# Side-chain substitutions in a minibinder against ribosomal protein bL25

The binder covered a stretch of β-strands and adjoining loops on the L25 domain of the large ribosomal subunit protein bL25, a surface on which hydrophobic side chains lie among charged ones. All structures and binding outcomes described here were predicted by computer, and none was measured.

Target sequence: MSTKIAAELRSDFGKGAARQARRDEKIPAVIYGQGSEPVHVLLPARETTLAIRGQAAAELILDIEGTERKVVVKDIQRDPLKQIVEHLDLLVAA

Starting binder, 86 residues: SRKAWLRRQEREYKRHKRRAFKLQRELGDKDEEGAEYIRKFGERLFPVFIDLENKGPSSPKAIEAYEKTAAEGSKRLDEIKKKLDQ

Folding the sequences together gives this model.
């Protein structure tokens, strides 16, 4: 069973947007499939961190404004000192 | 071999990403323009790397897109780091 996570489309890319996302306990992520435009989202930090912890290959179902998208975690950017997830690179899955 | 080539590209991709995020953490609030550039660089590099991975060494367009993006980003990271260290 894949974990379902509510994802918010990012509309704010200006100054301090990444810092604001961390204050709101969100993780920025980019979703990319071959040939499509990348989609930029914010994921809830607690749920997302738990979903990818301890899994060899994490699959997520993202609910993006009512549309479900299956993705696979391709890369995780972590702060090694604070042990927090800073950003995710996500591939569109079948 | 294609697999060896792809492993080298993936290693370099991850090195760019790790360097970029490390510098972003070092900047904190000291250089908001630099931090925003680093975020955009990381987000731009991912699609061009995935296209490179999928199309392989026989795609000059995929290679050029990835190498141009990585080189431009690396140069700008050098400039941001130099400014921070002053």
């Amino acid at each position: 069973m894949s974990t379902k996570i509510a994802a918010e489309l990012r509309s704010d890319f200006g100054k301090g947007a990444a810092r604001q996302a961390r204050r709101d306990e969100k993780i920025p992520a980019v979703i990319y499939g071959q040939g499509s435009e990348p989609v930029h989202v914010l994921l809830p930090a607690r749920e997302t961190t738990l979903a990818i912890r301890g899994q060899a290959a994490a699959e997520l179902i993202l609910d993006i404004e009512g549309t479900e998208r299956k993705v696979v975690v391709k890369d995780i950017q972590r702060d090694p000192l604070k042990q927090i997830v800073e950003h995710l690179d996500l591939l569109v899955a079948a | 071999s294609r697999k060896a080539w792809l492993r080298r590209q993936e290693r370099e991709y991850k090195r760019h990403k790790r360097r970029a995020f490390k510098l972003q953490r070092e900047l904190g609030d000291k250089d908001e323009e630099g931090a925003e550039y680093i975020r955009k660089f990381g987000e731009r590099l991912f699609p061009v790397f995935i296209d490179l991975e999928n199309k392989g060494p026989s795609s000059p367009k995929a290679i050029e897109a990835y190498e141009k993006t990585a080189a431009e980003g690396s140069k700008r990271l050098d400039e941001i780091k130099k400014k921070l260290d002053q």

The binder's first helix lay along a polar region, where Y13 and K17 engaged target D89, F21 rested on target Q77 and H87, and R25 reached target R78, D79 and E86. Its second helix set F46, P47 and I50 against a patch around target Y32. Each variant was built from, and compared with, the best design so far, termed the reference.

## E10L, Y13E, R25L and E36D

Together, E10L, Y13E, R25L and E36D greatly weakened predicted binding. The variant could not be placed reliably on the target. In the reference, binder E10 and E36 only grazed the target, whereas Y13 hydrogen-bonded to target D89 and R25 formed a salt bridge with target E86. An acid beside D89 and the loss of that bridge were plausible causes, though neither was isolated.

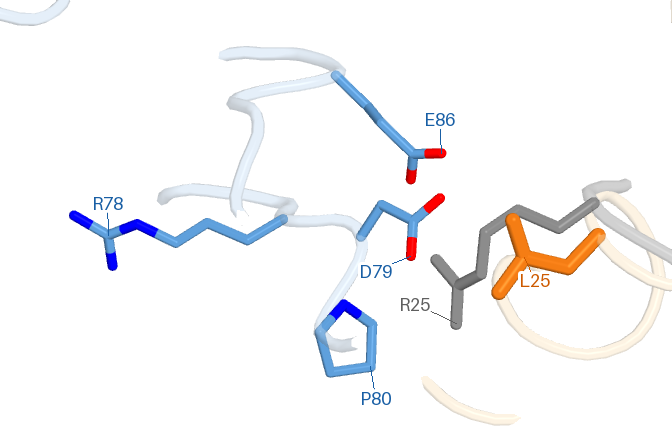
R25L overlaid on the earlier pose near target R78, D79, P80 and E86, with the old side chain gray, the new one orange and target residues blue. Only one of the repeated predictions is pictured each time, with dashes for its possible hydrogen bonds; the discussion ignores those that don't recur across predictions.

## P47F

With P47F, the binder was predicted to bind much worse. Proline had packed against target Y32 and P38, and no dependable pose emerged with phenylalanine. A rigid aromatic ring may have been too bulky for this site.

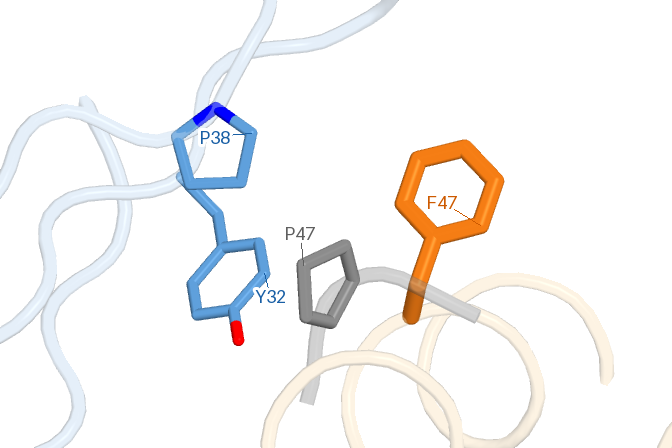
P47F beside target Y32 and P38.

## E10K

Introducing E10K left the predicted affinity about the same. Binder E10 had scarcely reached target K74, and the lysine placed a like charge nearby, while binder K17 gained packing on target Q77. The tolerated charge reversal suggested a peripheral position, and the substitution was not kept.

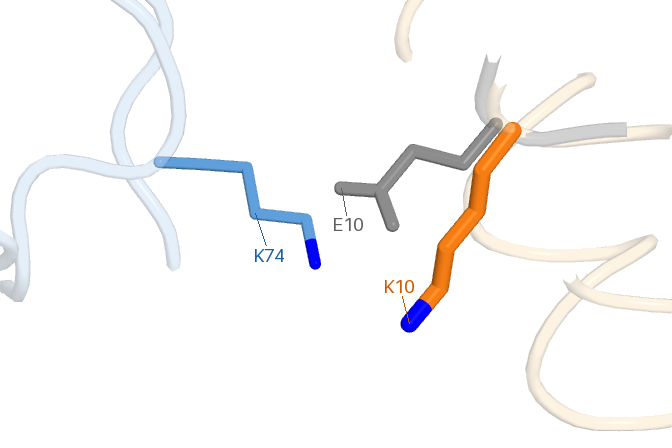
E10K near target K74.

## P47M

Carrying P47M, the binder improved in predicted binding and became the reference. Methionine packed on the same target residues as proline, Y32 and P38. Binder E10 and F49 gained a salt bridge and packing, respectively, with target K74, while binder R39 and E43 no longer approached target R10. A flexible hydrophobic chain may have adapted to the site where phenylalanine could not, and methionine also generally suits a helix better than proline.

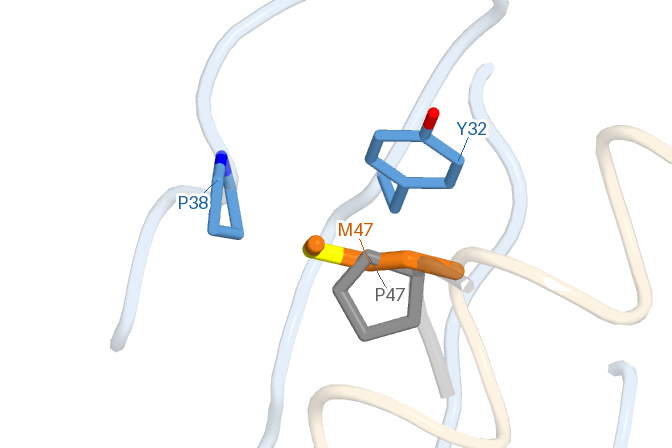
P47M against target Y32 and P38.

## E43Q

The E43Q variant was expected to bind more weakly than the reference. Glutamine retained the hydrogen bond and packing with target H40, but binder F46 lost contact with target L90, and F49 with target K74. The charge may have helped to seat the second helix, although the local contacts did not explain the decline.

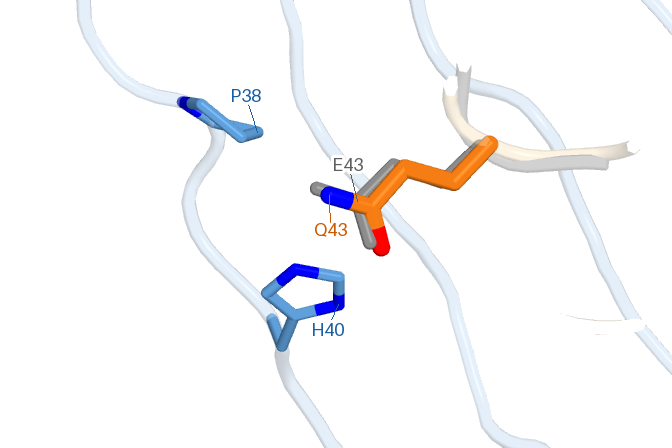
E43Q near target P38 and H40.

## F21D, R25Y, F46L and I50V

Combining F21D, R25Y, F46L and I50V sharply weakened predicted binding, leaving no credible pose. Binder F46 had packed on target V30, Y32, K74, D89 and L90, and I50 on target Y32, K74 and L91, so smaller side chains probably underfilled this patch. The first helix also gave up the F21 ring and the R25 charge, and the effects could not be separated.

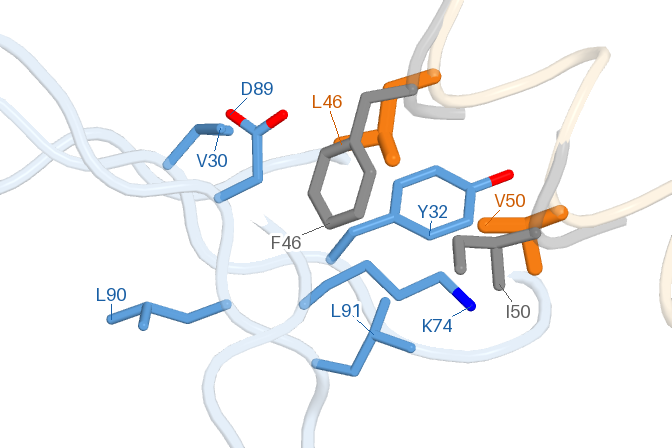
F46L and I50V among target V30, Y32, K74, D89, L90 and L91.

## K17R, E32S, E43L and I50F

When K17R, E32S, E43L and I50F were made, the binder was predicted to bind far worse. Its placement became uncertain. Arginine conserved the charge facing target D89, but serine shortened a side chain resting on target K15, leucine could not hydrogen-bond to target H40, and phenylalanine brought a ring into the isoleucine's site. Any of these could have contributed.

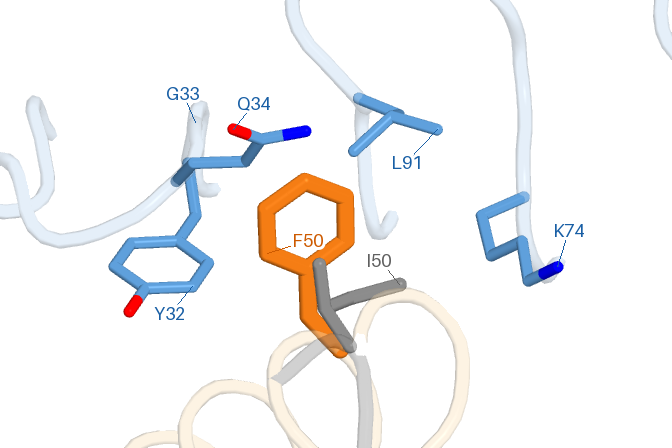
I50F superimposed on the earlier pose, with target Y32, G33, Q34, K74 and L91.

## E10M and M47Q

Introducing E10M and M47Q lowered the predicted affinity. Binder position 10 lost its salt bridge to target K74, and F49 lost its packing there. Glutamine still lay against target Y32 and P38, but a polar amide probably suited these rings less well than methionine. The share of each substitution remained unknown.

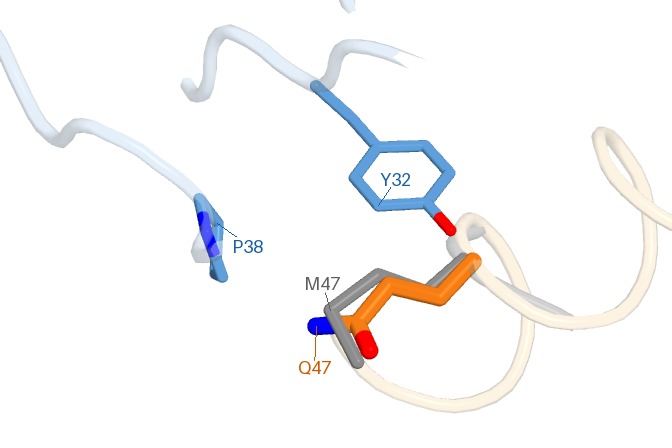
M47Q beside target Y32 and P38.

## D51S

Carrying D51S, the binder was impaired in predicted binding. Aspartate had packed on target Y32 and hydrogen-bonded to it, whereas serine made no lasting contact, presumably being too short. Binder F46 also lost target L90, while E43 gained packing on target P38.

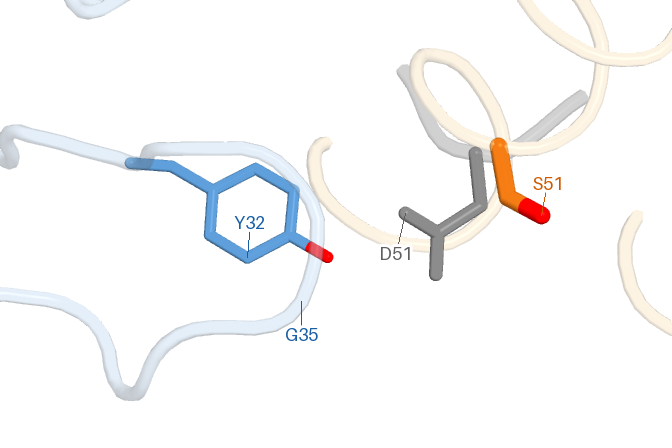
D51S near target Y32 and G35.

## E43Q and F49Y

The variant with E43Q and F49Y was expected to bind far more weakly, and it yielded no reliable pose. Binder E43 had engaged target H40, and F49 had packed on target K74. Because E43Q alone had been less damaging against the same reference, the added hydroxyl at position 49 probably deepened the loss.

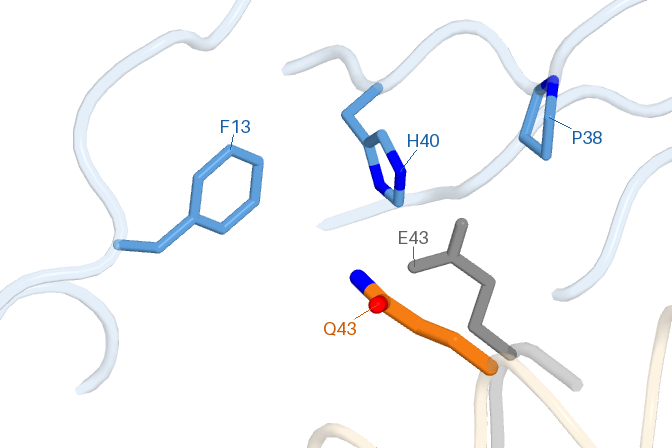
E43Q with target F13, P38 and H40.

## K17R and D51E

Together, K17R and D51E strengthened predicted binding, and both entered the reference. Arginine preserved the salt bridge to target D89, glutamate preserved the hydrogen bond and packing with target Y32, and binder Y13 gained packing on target D75. Longer side chains of the same charge may have reached their partners more easily, though neither could be credited alone.

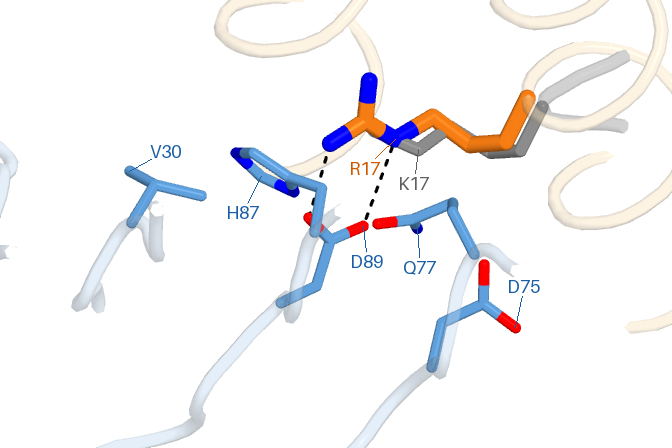
K17R among target V30, D75, Q77, H87 and D89.

## K14E and E43F

With K14E and E43F, the binder was predicted to bind much worse. No trustworthy complex was obtained. Binder K14 had rested on target D75, which glutamate would be likely to repel. Binder E43 had packed on target P38 and H40 and made a hydrogen bond to the latter, which phenylalanine could not supply.

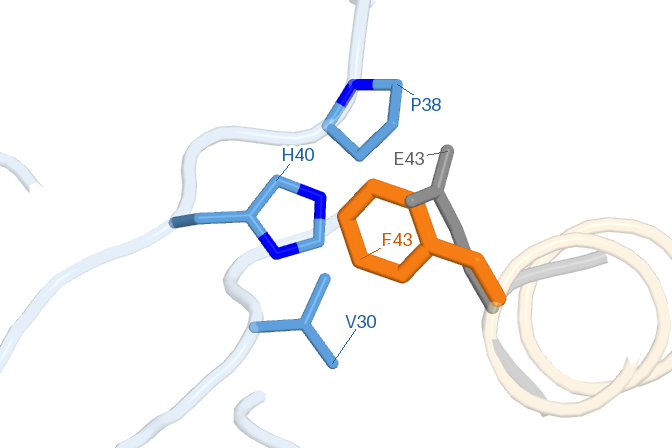
E43F overlaid on the earlier pose beside target V30, P38 and H40.

## E12D, F21N, E32Y and V48A

Introducing E12D, F21N, E32Y and V48A raised the predicted affinity, and all four were carried forward. Binder positions 12 and 48 made no persistent target contact before or after. N21 gave up the ring's packing on target H87 but kept target Q77, and added hydrogen bonds to target E86 and the R78 backbone. The binder's new Y32 packed on target G14 and K15, where glutamate had only brushed K15.

Elsewhere, binder K14 exchanged packing on target D75 for a salt bridge and hydrogen-bonded to the target K74 backbone, while binder E10 lost its salt bridge and R25 its packing on target E86. Positions 21 and 32 were the likeliest sources of the gain, but neither was isolated.

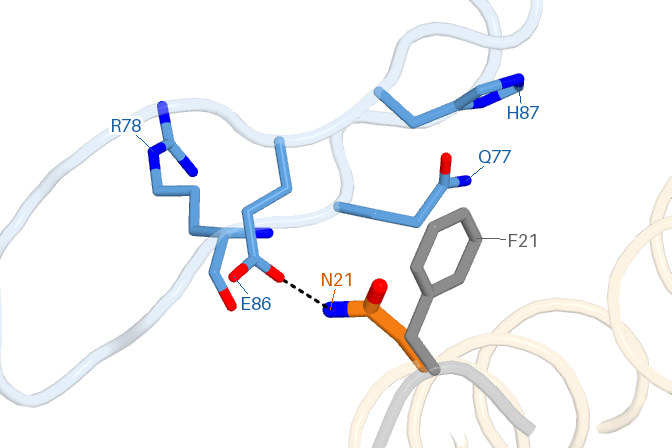
F21N with target Q77, R78, E86 and H87.

## Y32L and E36V

Carrying Y32L and E36V, the binder was severely impaired in predicted binding. Leucine kept contact with target K15 but lost G14, and valine packed on K15 where glutamate had grazed target F13. Despite some new contacts, binder R39 lost target F13, Y13 its packing on target D75, and K14 its backbone hydrogen bond. A flat ring may have fitted this glycine-rich loop better than branched side chains.

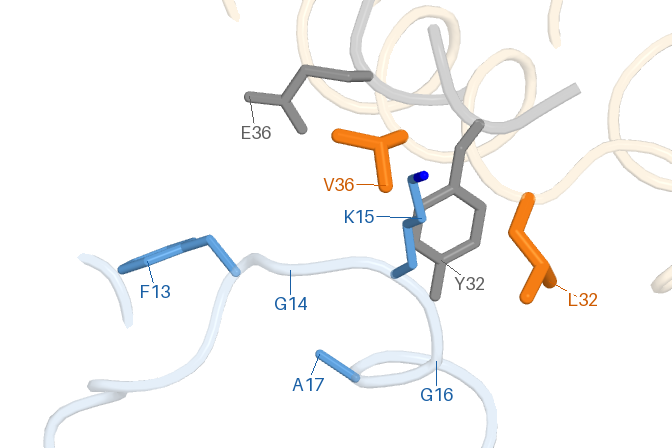
Y32L and E36V beside target F13, G14, K15, G16 and A17.

## I50F

The I50F variant was expected to bind far more weakly than the reference. Phenylalanine retained target K74 and L91 but lost target Y32. In the first helix, binder Y13 traded its hydrogen bond to target D89 for one to D75, and K14 lost its bond to the target K74 backbone. The larger ring apparently shifted the binder, and may also have contributed to the earlier decline involving I50F.

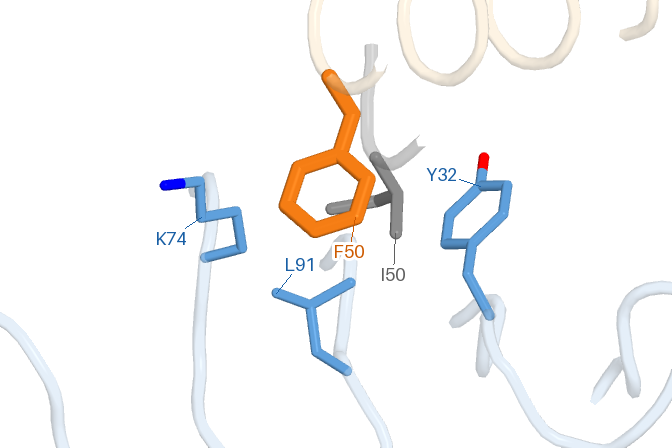
I50F against target Y32, K74 and L91.

## N21D

N21D weakened predicted binding. Aspartate still packed on target Q77 but lost the hydrogen bonds to target E86 and the R78 backbone. Binder K14 also lost its backbone bond, and F46 its contact with target L90. The likely cause was the replacement of a hydrogen-bond donor with a negative charge near an acidic partner.

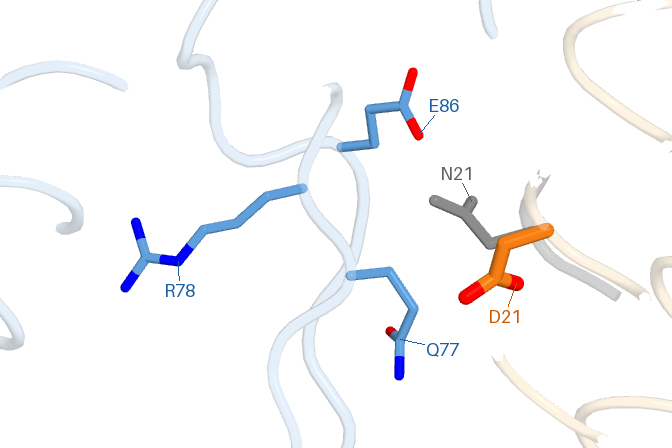
N21D near target Q77, R78 and E86.

## D29F, R39H, E43D and F46W

When D29F, R39H, E43D and F46W were made, the binder was predicted to bind far worse. The variant had no well-defined pose. The substitutions removed the acid paired with target R19, altered a side chain resting on target F13, shortened the partner of target H40 and enlarged the ring in the hydrophobic patch. Their individual effects were unresolved.

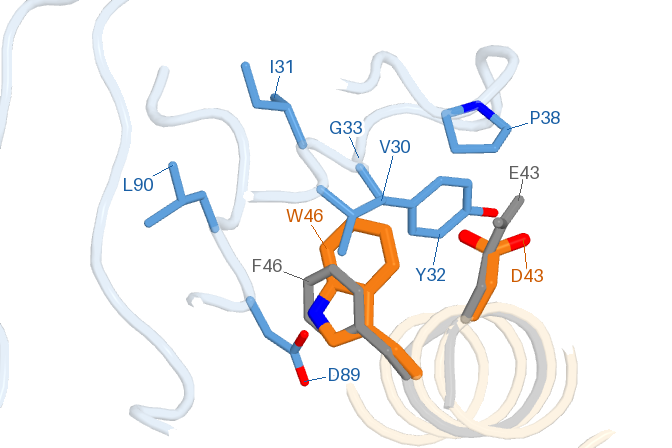
F46W and E43D superimposed on the earlier pose, with target V30, I31, Y32, G33, P38, D89 and L90.

## The resulting design

The best design carried E12D, K17R, F21N, E32Y, P47M, V48A and D51E. It was predicted to bind far better than the starting binder, with a confidently modelled interface.

Final sequence: SRKAWLRRQERDYKRHRRRANKLQRELGDKDYEGAEYIRKFGERLFMAFIELENKGPSSPKAIEAYEKTAAEGSKRLDEIKKKLDQ

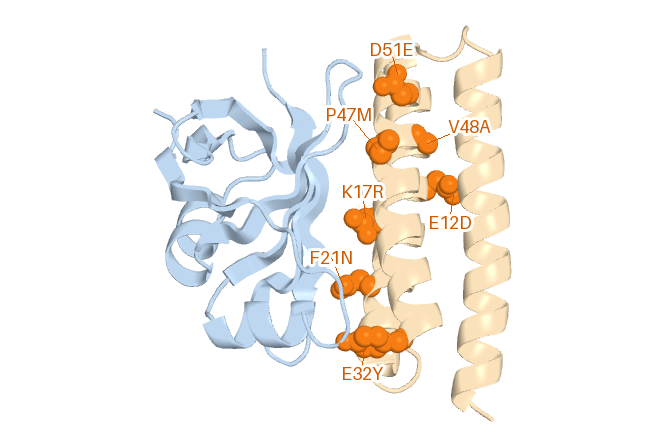
The final complex, with the target pale blue, the binder pale orange and side chains that differ from the start as orange spheres.

## What the target wants from a binder

The predictions favored closely fitted hydrophobic side chains around target Y32: phenylalanine at binder position 46, flexible methionine at 47 and isoleucine at 50. Acids bordered this patch, with binder E43 engaging target H40, E51 target Y32 and E53 target K74.

Along target D75, D79, E86 and D89, the favored design presented positive charges and hydrogen-bond donors through binder Y13, K14, R17, R18, N21 and R25. Binder Y32 covered the target's G14–K15 loop, and binder D29 paired with target R19. Support for many of these positions came only from modelled contacts or combined substitutions.

Single substitutions argued most clearly against phenylalanine at binder positions 47 or 50, glutamine in place of the acid at 43, a short serine at 51, and aspartate at 21.